# Side-chain choices in a nanobody against a sigma-70 region 4 protein

The target, a bacterial RNA polymerase sigma-70 region 4 domain-containing protein: MAKRVTYSDKANGETDKRIMRLLGHNDMDERTAMLRRVMLKVINNELTPRQKEIIMLYYFQDMTLTDIGDRLGISPQAASAAMSRAKLRLFRILQYYV

The starting nanobody: QVQLVESGGGLVQAGGSLRLSCAASGRTISDYDMAWFRRAPGKEREFVAAIFPGEDFTYYTDSVKGRFTISRDHAKNTVSLQMNSLRPEDTAVYYCAASGGIGLSVRSFDSWGQGTRVTVSA

Predicted complex (target, then binder):
Amino acid sequence: MAKRVTYSDKANGETDKRIMRLLGHNDMDERTAMLRRVMLKVINNELTPRQKEIIMLYYFQDMTLTDIGDRLGISPQAASAAMSRAKLRLFRILQYYV
Amino acid sequence: QVQLVESGGGLVQAGGSLRLSCAASGRTISDYDMAWFRRAPGKEREFVAAIFPGEDFTYYTDSVKGRFTISRDHAKNTVSLQMNSLRPEDTAVYYCAASGGIGLSVRSFDSWGQGTRVTVSA
């Protein structure tokens, strides 16, 4: 078993970098901290349970979509589709605040 | 920087309960991701539970879901881990951590307590 998980090339380019930047910074300016808090509220309250779980596994536990599929008993394609829907919902809400 | 001090570890029989506490000082923890990790003998630290800024946003590793509850008291600047239905495989040193980075890996956390030992006997 690998003892570390990488953010391999499975991440979706520019969008994924923006999400990682907001989720990963705790010691930031006041505006960025507020945007992170909004993003966390959206993840917790506005995503379906499946979408929330996939976001947590991918961005917070650094799992690949293949590993997520195996863990959840779904295909990697299904995990990728759920991730895409979750990202779209996040950005629709966050674009209003940015 | 935030200083973290754990307490509440001890010896308990399987099926029993313990409540771990993590007192924070130096900064308020309201805007930090707070987490508990554990290290079993001969193993590396592994994620157990996290609590994120905002309302009741918690997250658990699969093996502890339904048995462990992480909570935060903003007034006391503390984080707690209520551990119920304990099993021998929960035996470990438990660490409180505060996040300075992305994710829930050991590298994502830059402030750590000294650890509190939990031993669960069969």

The site is mostly helical. Binder Phe52 and Phe57 cover a hydrophobic patch around target Leu40, Met56 and Phe60, while binder Asp31 and Asp33 pair with target Arg37 and Arg36. Numbering is sequential along each chain, without an antibody scheme. All structures and outcomes here are computed and would need checking by experiment.

Each mutant is made from the running best, initially the starting nanobody, and compared with it.

## CDR2 and CDR3 across the site

Problem: What do P53R and I102G do?

Solution: The modelled interaction gets stronger, and both carry forward. Binder Pro53 lay against target Leu40, and Ile102 against target Met20, Leu23 and Gly24. Now Arg53 sits near the like-charged target Arg36, which Gly102 only grazes. These local changes do not explain the gain, but the pose shifts, bringing binder Phe47 and Tyr59 onto target Phe60, which may outweigh the contacts lost.

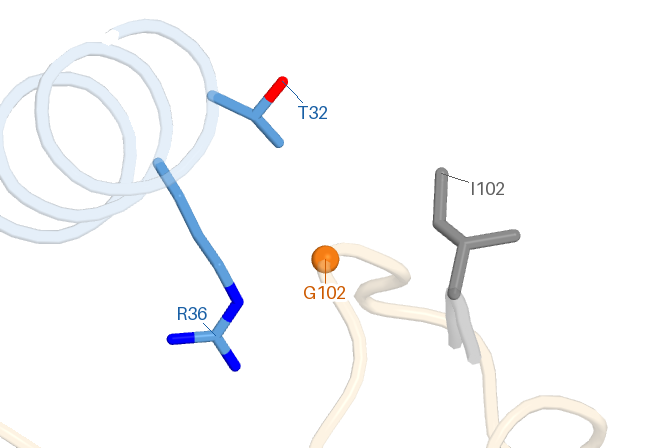
I102G near target Thr32 and Arg36, with the old binder overlaid on the new pose (old side chain gray, new orange, target blue). Only one of the repeated predictions is pictured each time, with dashes for its possible hydrogen bonds; some don't hold up in repeat predictions, and the text doesn't count them.

Problem: How do Y59S and R107T fare?

Solution: They bring a large predicted loss, with no reliable pose. Binder Tyr59 touched target Met56 and Phe60 and hydrogen-bonded to Gln61; Arg107 formed a salt bridge with target Asp62. Short, neutral replacements probably fill neither role.

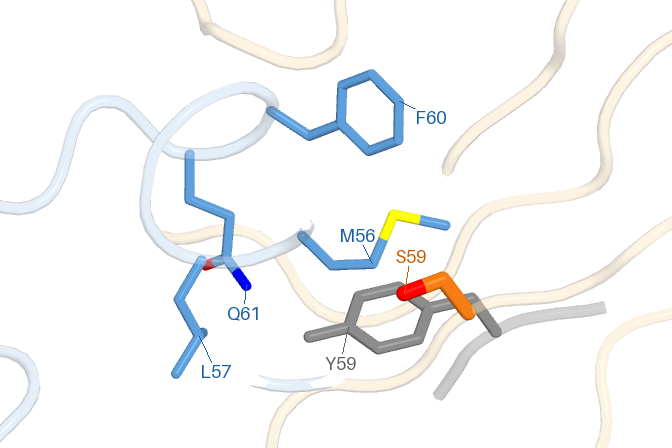
Y59S beside target Met56, Phe60 and Gln61.

Problem: What follows from F57Y and S105R?

Solution: The mutant is predicted to bind far more weakly, and its placement is uncertain. Binder Phe57 rested on target Leu40, Asn44, Lys52 and Met56, while Ser105 hardly met the target. The added hydroxyl or the long arginine may fit poorly.

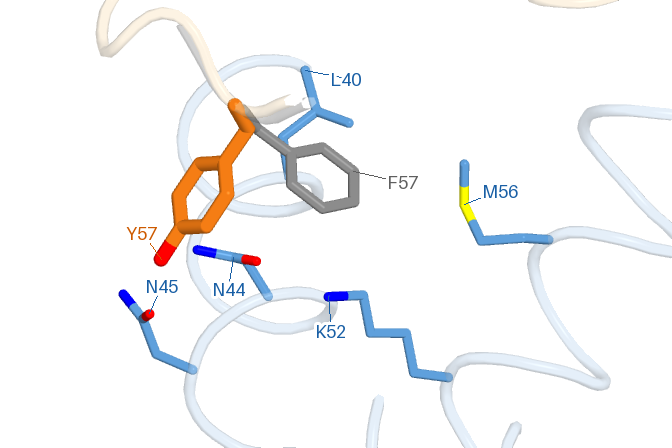
F57Y overlaid on the earlier pose, near target Leu40, Asn44, Lys52 and Met56.

Problem: What is the effect of D33E with E55R?

Solution: The modelled interaction gets weaker. Binder Glu33 keeps the salt bridge to target Arg36, but Arg55 loses Glu55's bridge to target Lys41 and finds no steady partner. The charge reversal is the likelier cause.

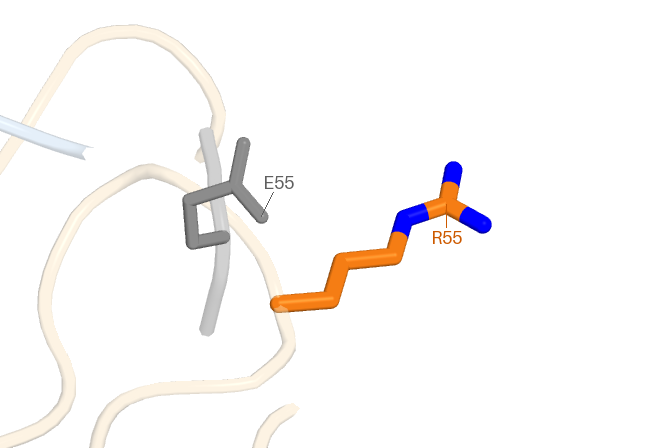
E55R, with the old binder overlaid on the new pose and no target residue close enough to draw.

## CDR3 and the edge at target Asp62

Problem: How does G103L with R107L compare?

Solution: The predicted loss is large, and no pose is trustworthy. Binder Gly103 only brushed target Arg36, whereas Arg107 paired with target Asp62. Leucine cannot supply that charge, although added bulk at 103 could also matter.

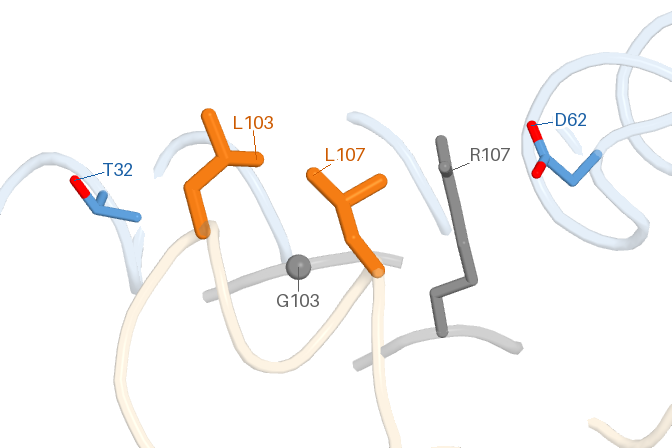
G103L and R107L on the earlier pose, with target Thr32 and Asp62.

Problem: What about R107S and F109R?

Solution: Predicted binding is much weaker, with the pose unresolved. Serine removes the charge facing target Asp62, and arginine replaces the binder ring that lay against target Phe60. Either could be costly.

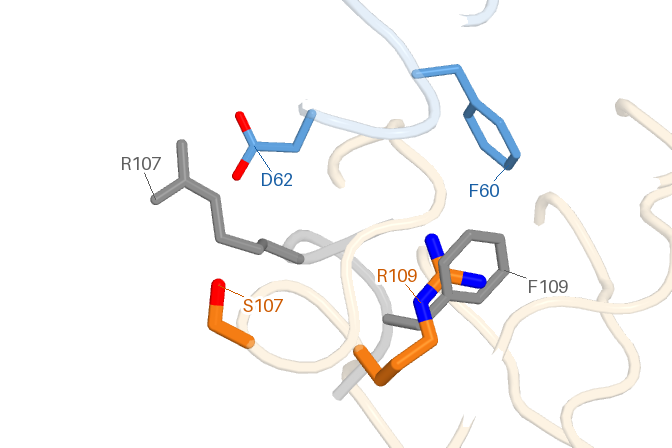
R107S and F109R on the earlier pose, with target Phe60 and Asp62.

Problem: Where do V106F and R107N lead?

Solution: To a large predicted loss, without a dependable pose. Binder Val106 touched target Phe60 and Gln61 and made a backbone hydrogen bond with Phe60. A bulky ring may disrupt that fit, and Asn107 lacks the charge to pair with target Asp62.

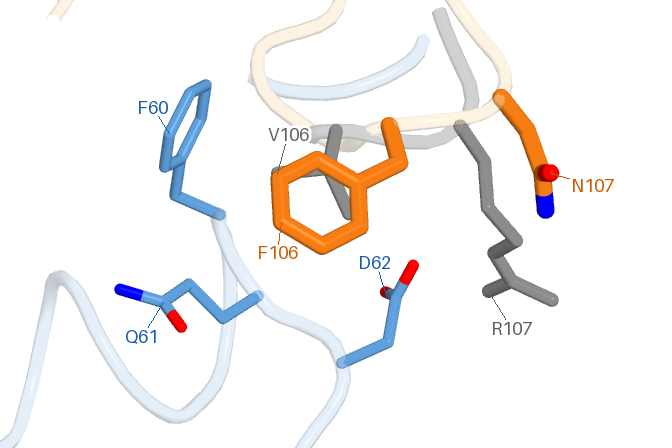
V106F and R107N beside target Phe60, Gln61 and Asp62.

Problem: What happens with E55V and S105Y?

Solution: The mutant is predicted to bind far more tightly and becomes the running best. Binder Val55 trades the salt bridge for packing on target Arg37, Leu40 and Lys41, plausibly because even the charged residues offer nonpolar stems. Where serine scarcely reached, Tyr105 packs against and hydrogen-bonds to target Asp62. The backbones of binder Asp56 and Gly103 also gain bonds to target Asn44 and Arg36. Neither substitution can be credited alone.

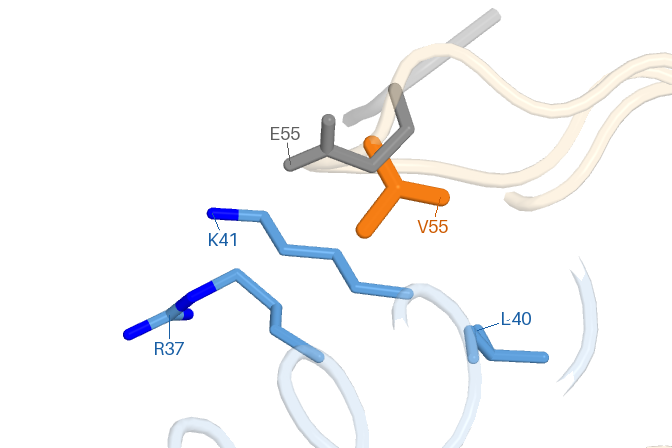
E55V beside target Arg37, Leu40 and Lys41.

Problem: What do D33N and Y105N change?

Solution: Predicted binding is about the same, so the running best stays. Binder Asn33 loses the salt bridge to target Arg36, and Asn105 keeps only the hydrogen bond to target Asp62. The pose shifts, and new backbone bonds to target Leu23, Arg36 and Phe60 may compensate.

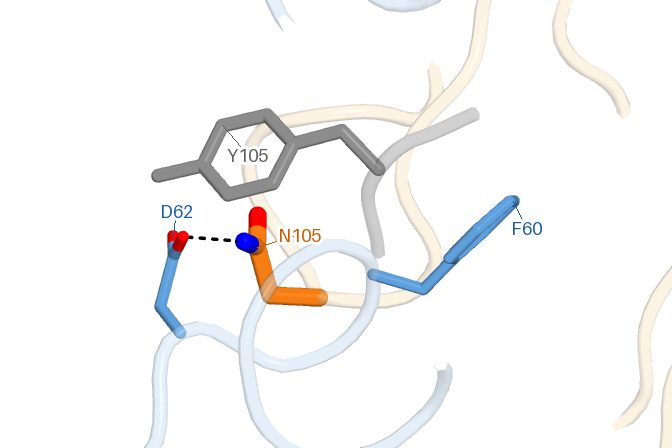
Y105N near target Phe60 and Asp62, with the old binder overlaid on the new pose.

## Target Arg36 and the neighbouring hydrophobic patch

Problem: How do R53P and G103I perform?

Solution: The modelled interaction gets much weaker, leaving no clear pose. Proline removes a like charge near target Arg36, yet any relief is apparently outweighed. Branched isoleucine may disturb the backbone bond that binder Gly103 made to that arginine.

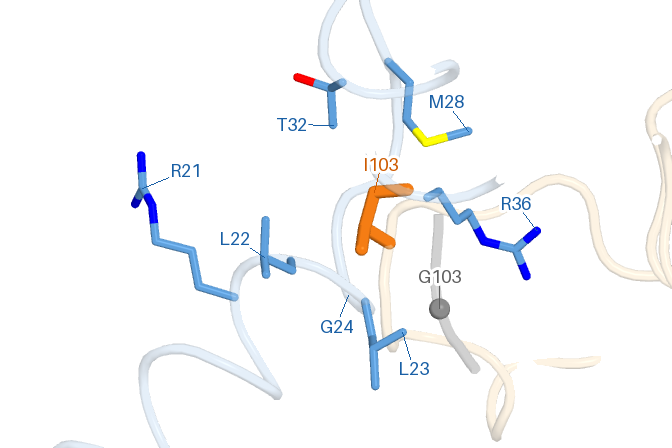
G103I on the earlier pose, near target Arg21, Gly24, Met28 and Arg36.

Problem: What results from F52E and F57Y?

Solution: A large predicted loss results, with uncertain geometry. Both binder phenylalanines lay on target Leu40 and Met56. Burying a carboxylate there is probably expensive, and tyrosine's hydroxyl may add to the cost.

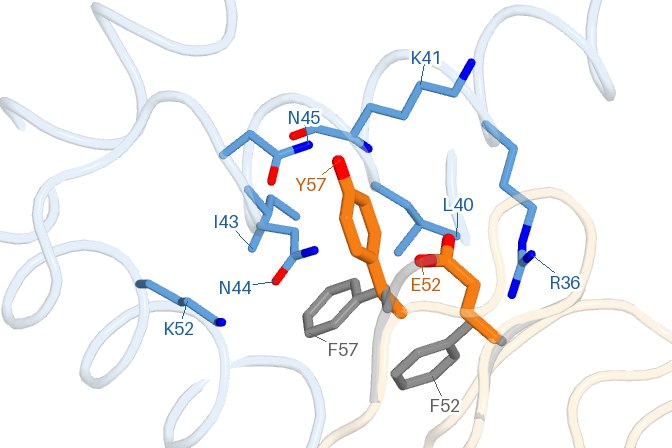
F52E and F57Y on the earlier pose, near target Arg36, Leu40, Ile43 and Asn44.

Problem: And F52Y with R53E?

Solution: This mutant is predicted to bind far more weakly and cannot be placed reliably. Glutamate might seem suited to target Arg36, but Tyr52 adds a polar group where phenylalanine met target Leu40, Met56 and Phe60. Their effects cannot be separated.

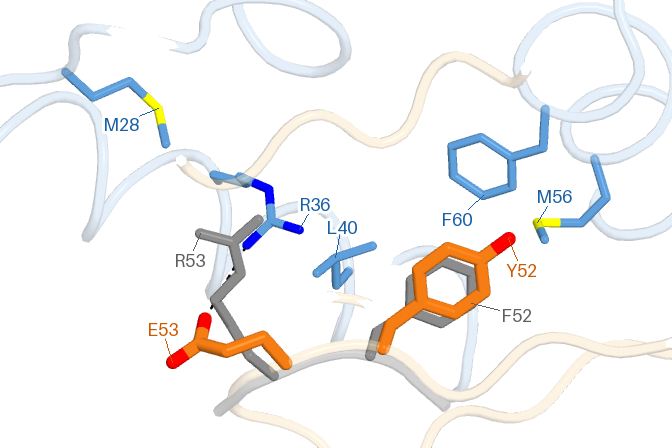
F52Y and R53E beside target Arg36, Leu40, Met56 and Phe60.

Problem: What do Y105F and F109S yield?

Solution: They yield a large predicted loss and no settled pose. Binder Phe105 lacks the hydroxyl available to target Asp62, and Ser109 is probably too small to replace a ring against target Phe60.

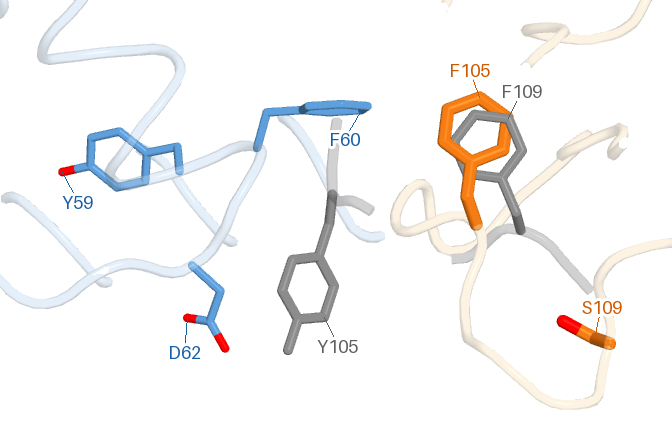
Y105F and F109S on the earlier pose, with target Tyr59, Phe60 and Asp62.

Problem: How does the interface respond to F57R and G102Y?

Solution: The modelled interaction gets far weaker, and the pose is doubtful. Arginine brings charge where binder Phe57 covered target Leu40, Ile43 and Met56. Tyrosine may also crowd the spot where Gly102's backbone bonded to target His25 and Arg36.

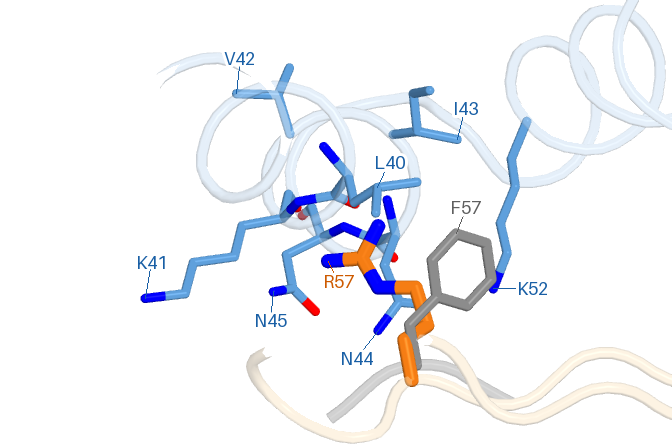
F57R on the earlier pose, near target Leu40, Ile43, Asn44 and Lys52.

Problem: What comes of G102I and G103L?

Solution: A predicted gain makes this the running best. Both binder positions keep their backbone bonds to target Arg36. Ile102 adds packing on target Gly24, Met28 and Thr32, and Leu103 on target Arg21 and Gly24. That burial seems to outweigh losing the bond to target His25 and binder Arg107's salt bridge. Both residues appeared in designs with weaker predicted binding, so context probably matters.

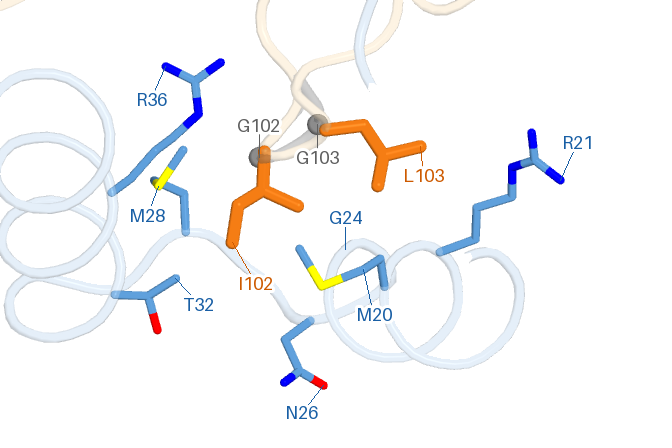
G102I and G103L beside target Arg21, Gly24, Met28, Thr32 and Arg36.

## Around target Leu40 and Met56

Problem: How do D33K and F52M compare?

Solution: The predicted loss is large, with no credible pose. Lysine reverses the binder charge that paired with target Arg36, and flexible methionine may cover target Leu40, Met56 and Phe60 less well than a ring.

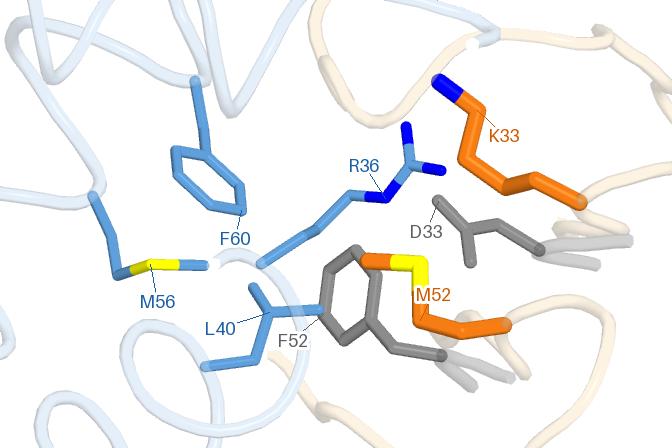
D33K and F52M beside target Arg36, Leu40, Met56 and Phe60.

Problem: What is the outcome of R53S and L104A?

Solution: Binding is predicted to be much weaker, and the arrangement is unclear. Binder Leu104 reached target Leu40, Met56 and Phe60, so alanine probably leaves a gap. Serine removes the like charge near target Arg36, but its own effect is unknown.

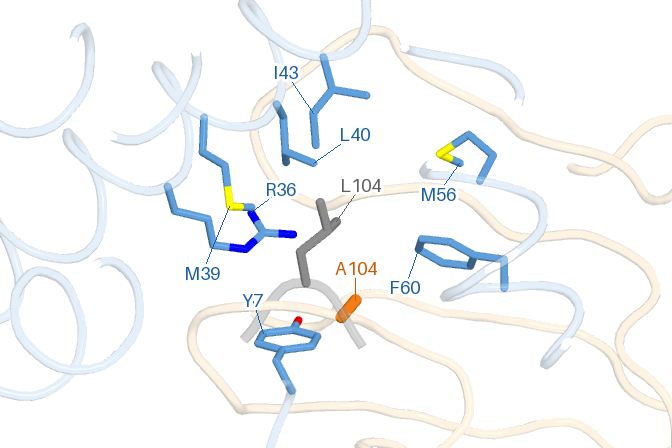
L104A among target Met39, Leu40, Ile43, Met56 and Phe60.

Problem: What about D56L with F57S?

Solution: The modelled interaction weakens sharply, with no firm pose. Binder Asp56 bonded to target Asn44 through its backbone, which leucine could in principle preserve. Losing Phe57's broad contact with target Leu40, Ile43 and Met56 seems the likelier cause.

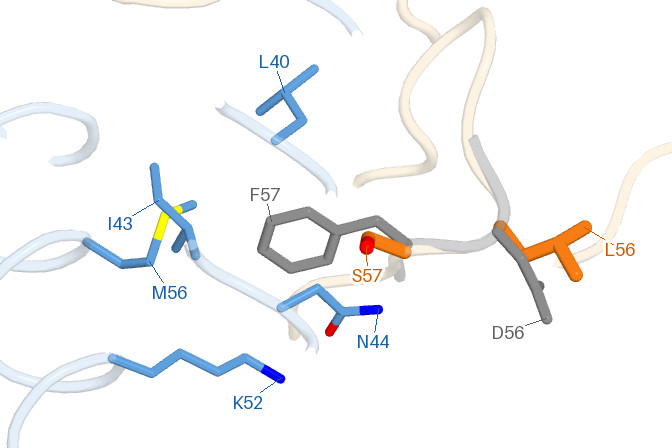
D56L and F57S on the earlier pose, with target Leu40, Ile43, Asn44 and Met56.

Problem: How do F52M and Y105E fare?

Solution: They give a large predicted loss and an undetermined pose. Methionine again removes a binder ring from the hydrophobic patch, and glutamate may repel target Asp62, on which Tyr105 rested.

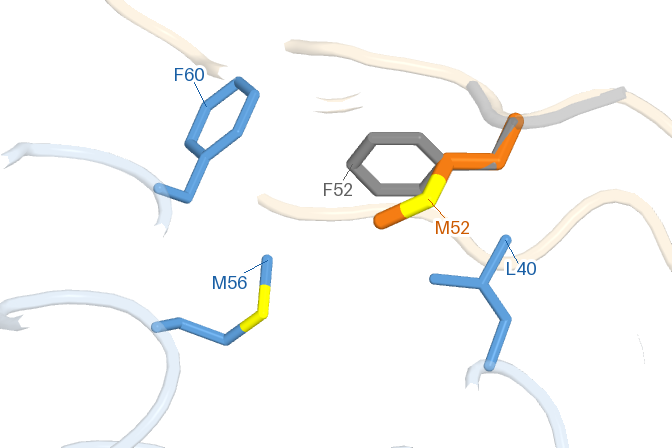
F52M on the earlier pose, with target Leu40, Met56 and Phe60.

## The whole interface

The overall best is the G102I and G103L mutant: QVQLVESGGGLVQAGGSLRLSCAASGRTISDYDMAWFRRAPGKEREFVAAIFRGVDFTYYTDSVKGRFTISRDHAKNTVSLQMNSLRPEDTAVYYCAASGGILLYVRSFDSWGQGTRVTVSA

It differs from the start by P53R, E55V, G103L and S105Y, with Ile102 restored, and is predicted to bind far more tightly, in a confidently modelled pose.

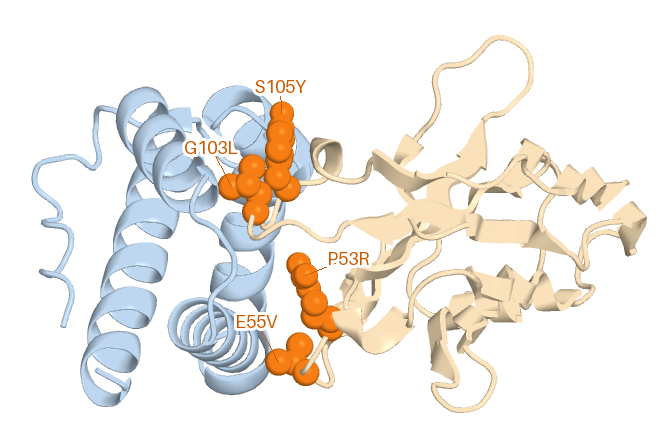
The final complex, with the target pale blue, the binder pale orange and side chains that differ from the start as orange spheres.

The predictions favor hydrophobic cover of target Leu40, Met56 and Phe60, supplied by binder rings at 47, 52, 57, 59 and 109 and aliphatic side chains at 55, 104 and 106. At the edges, they favor binder Tyr105 against target Asp62, and Ile102 and Leu103 packed near target Gly24 with their backbones bonded to target Arg36. Binder Arg53 belongs to every improved design, though its contacts do not explain why.

Individual salt bridges appear more replaceable than the central packing. Because substitutions come in pairs, each positional preference is an inference, but the predictions favor avoiding small or polar replacements over the patch, positive charge at binder 33 or 55, and negative charge at binder 105.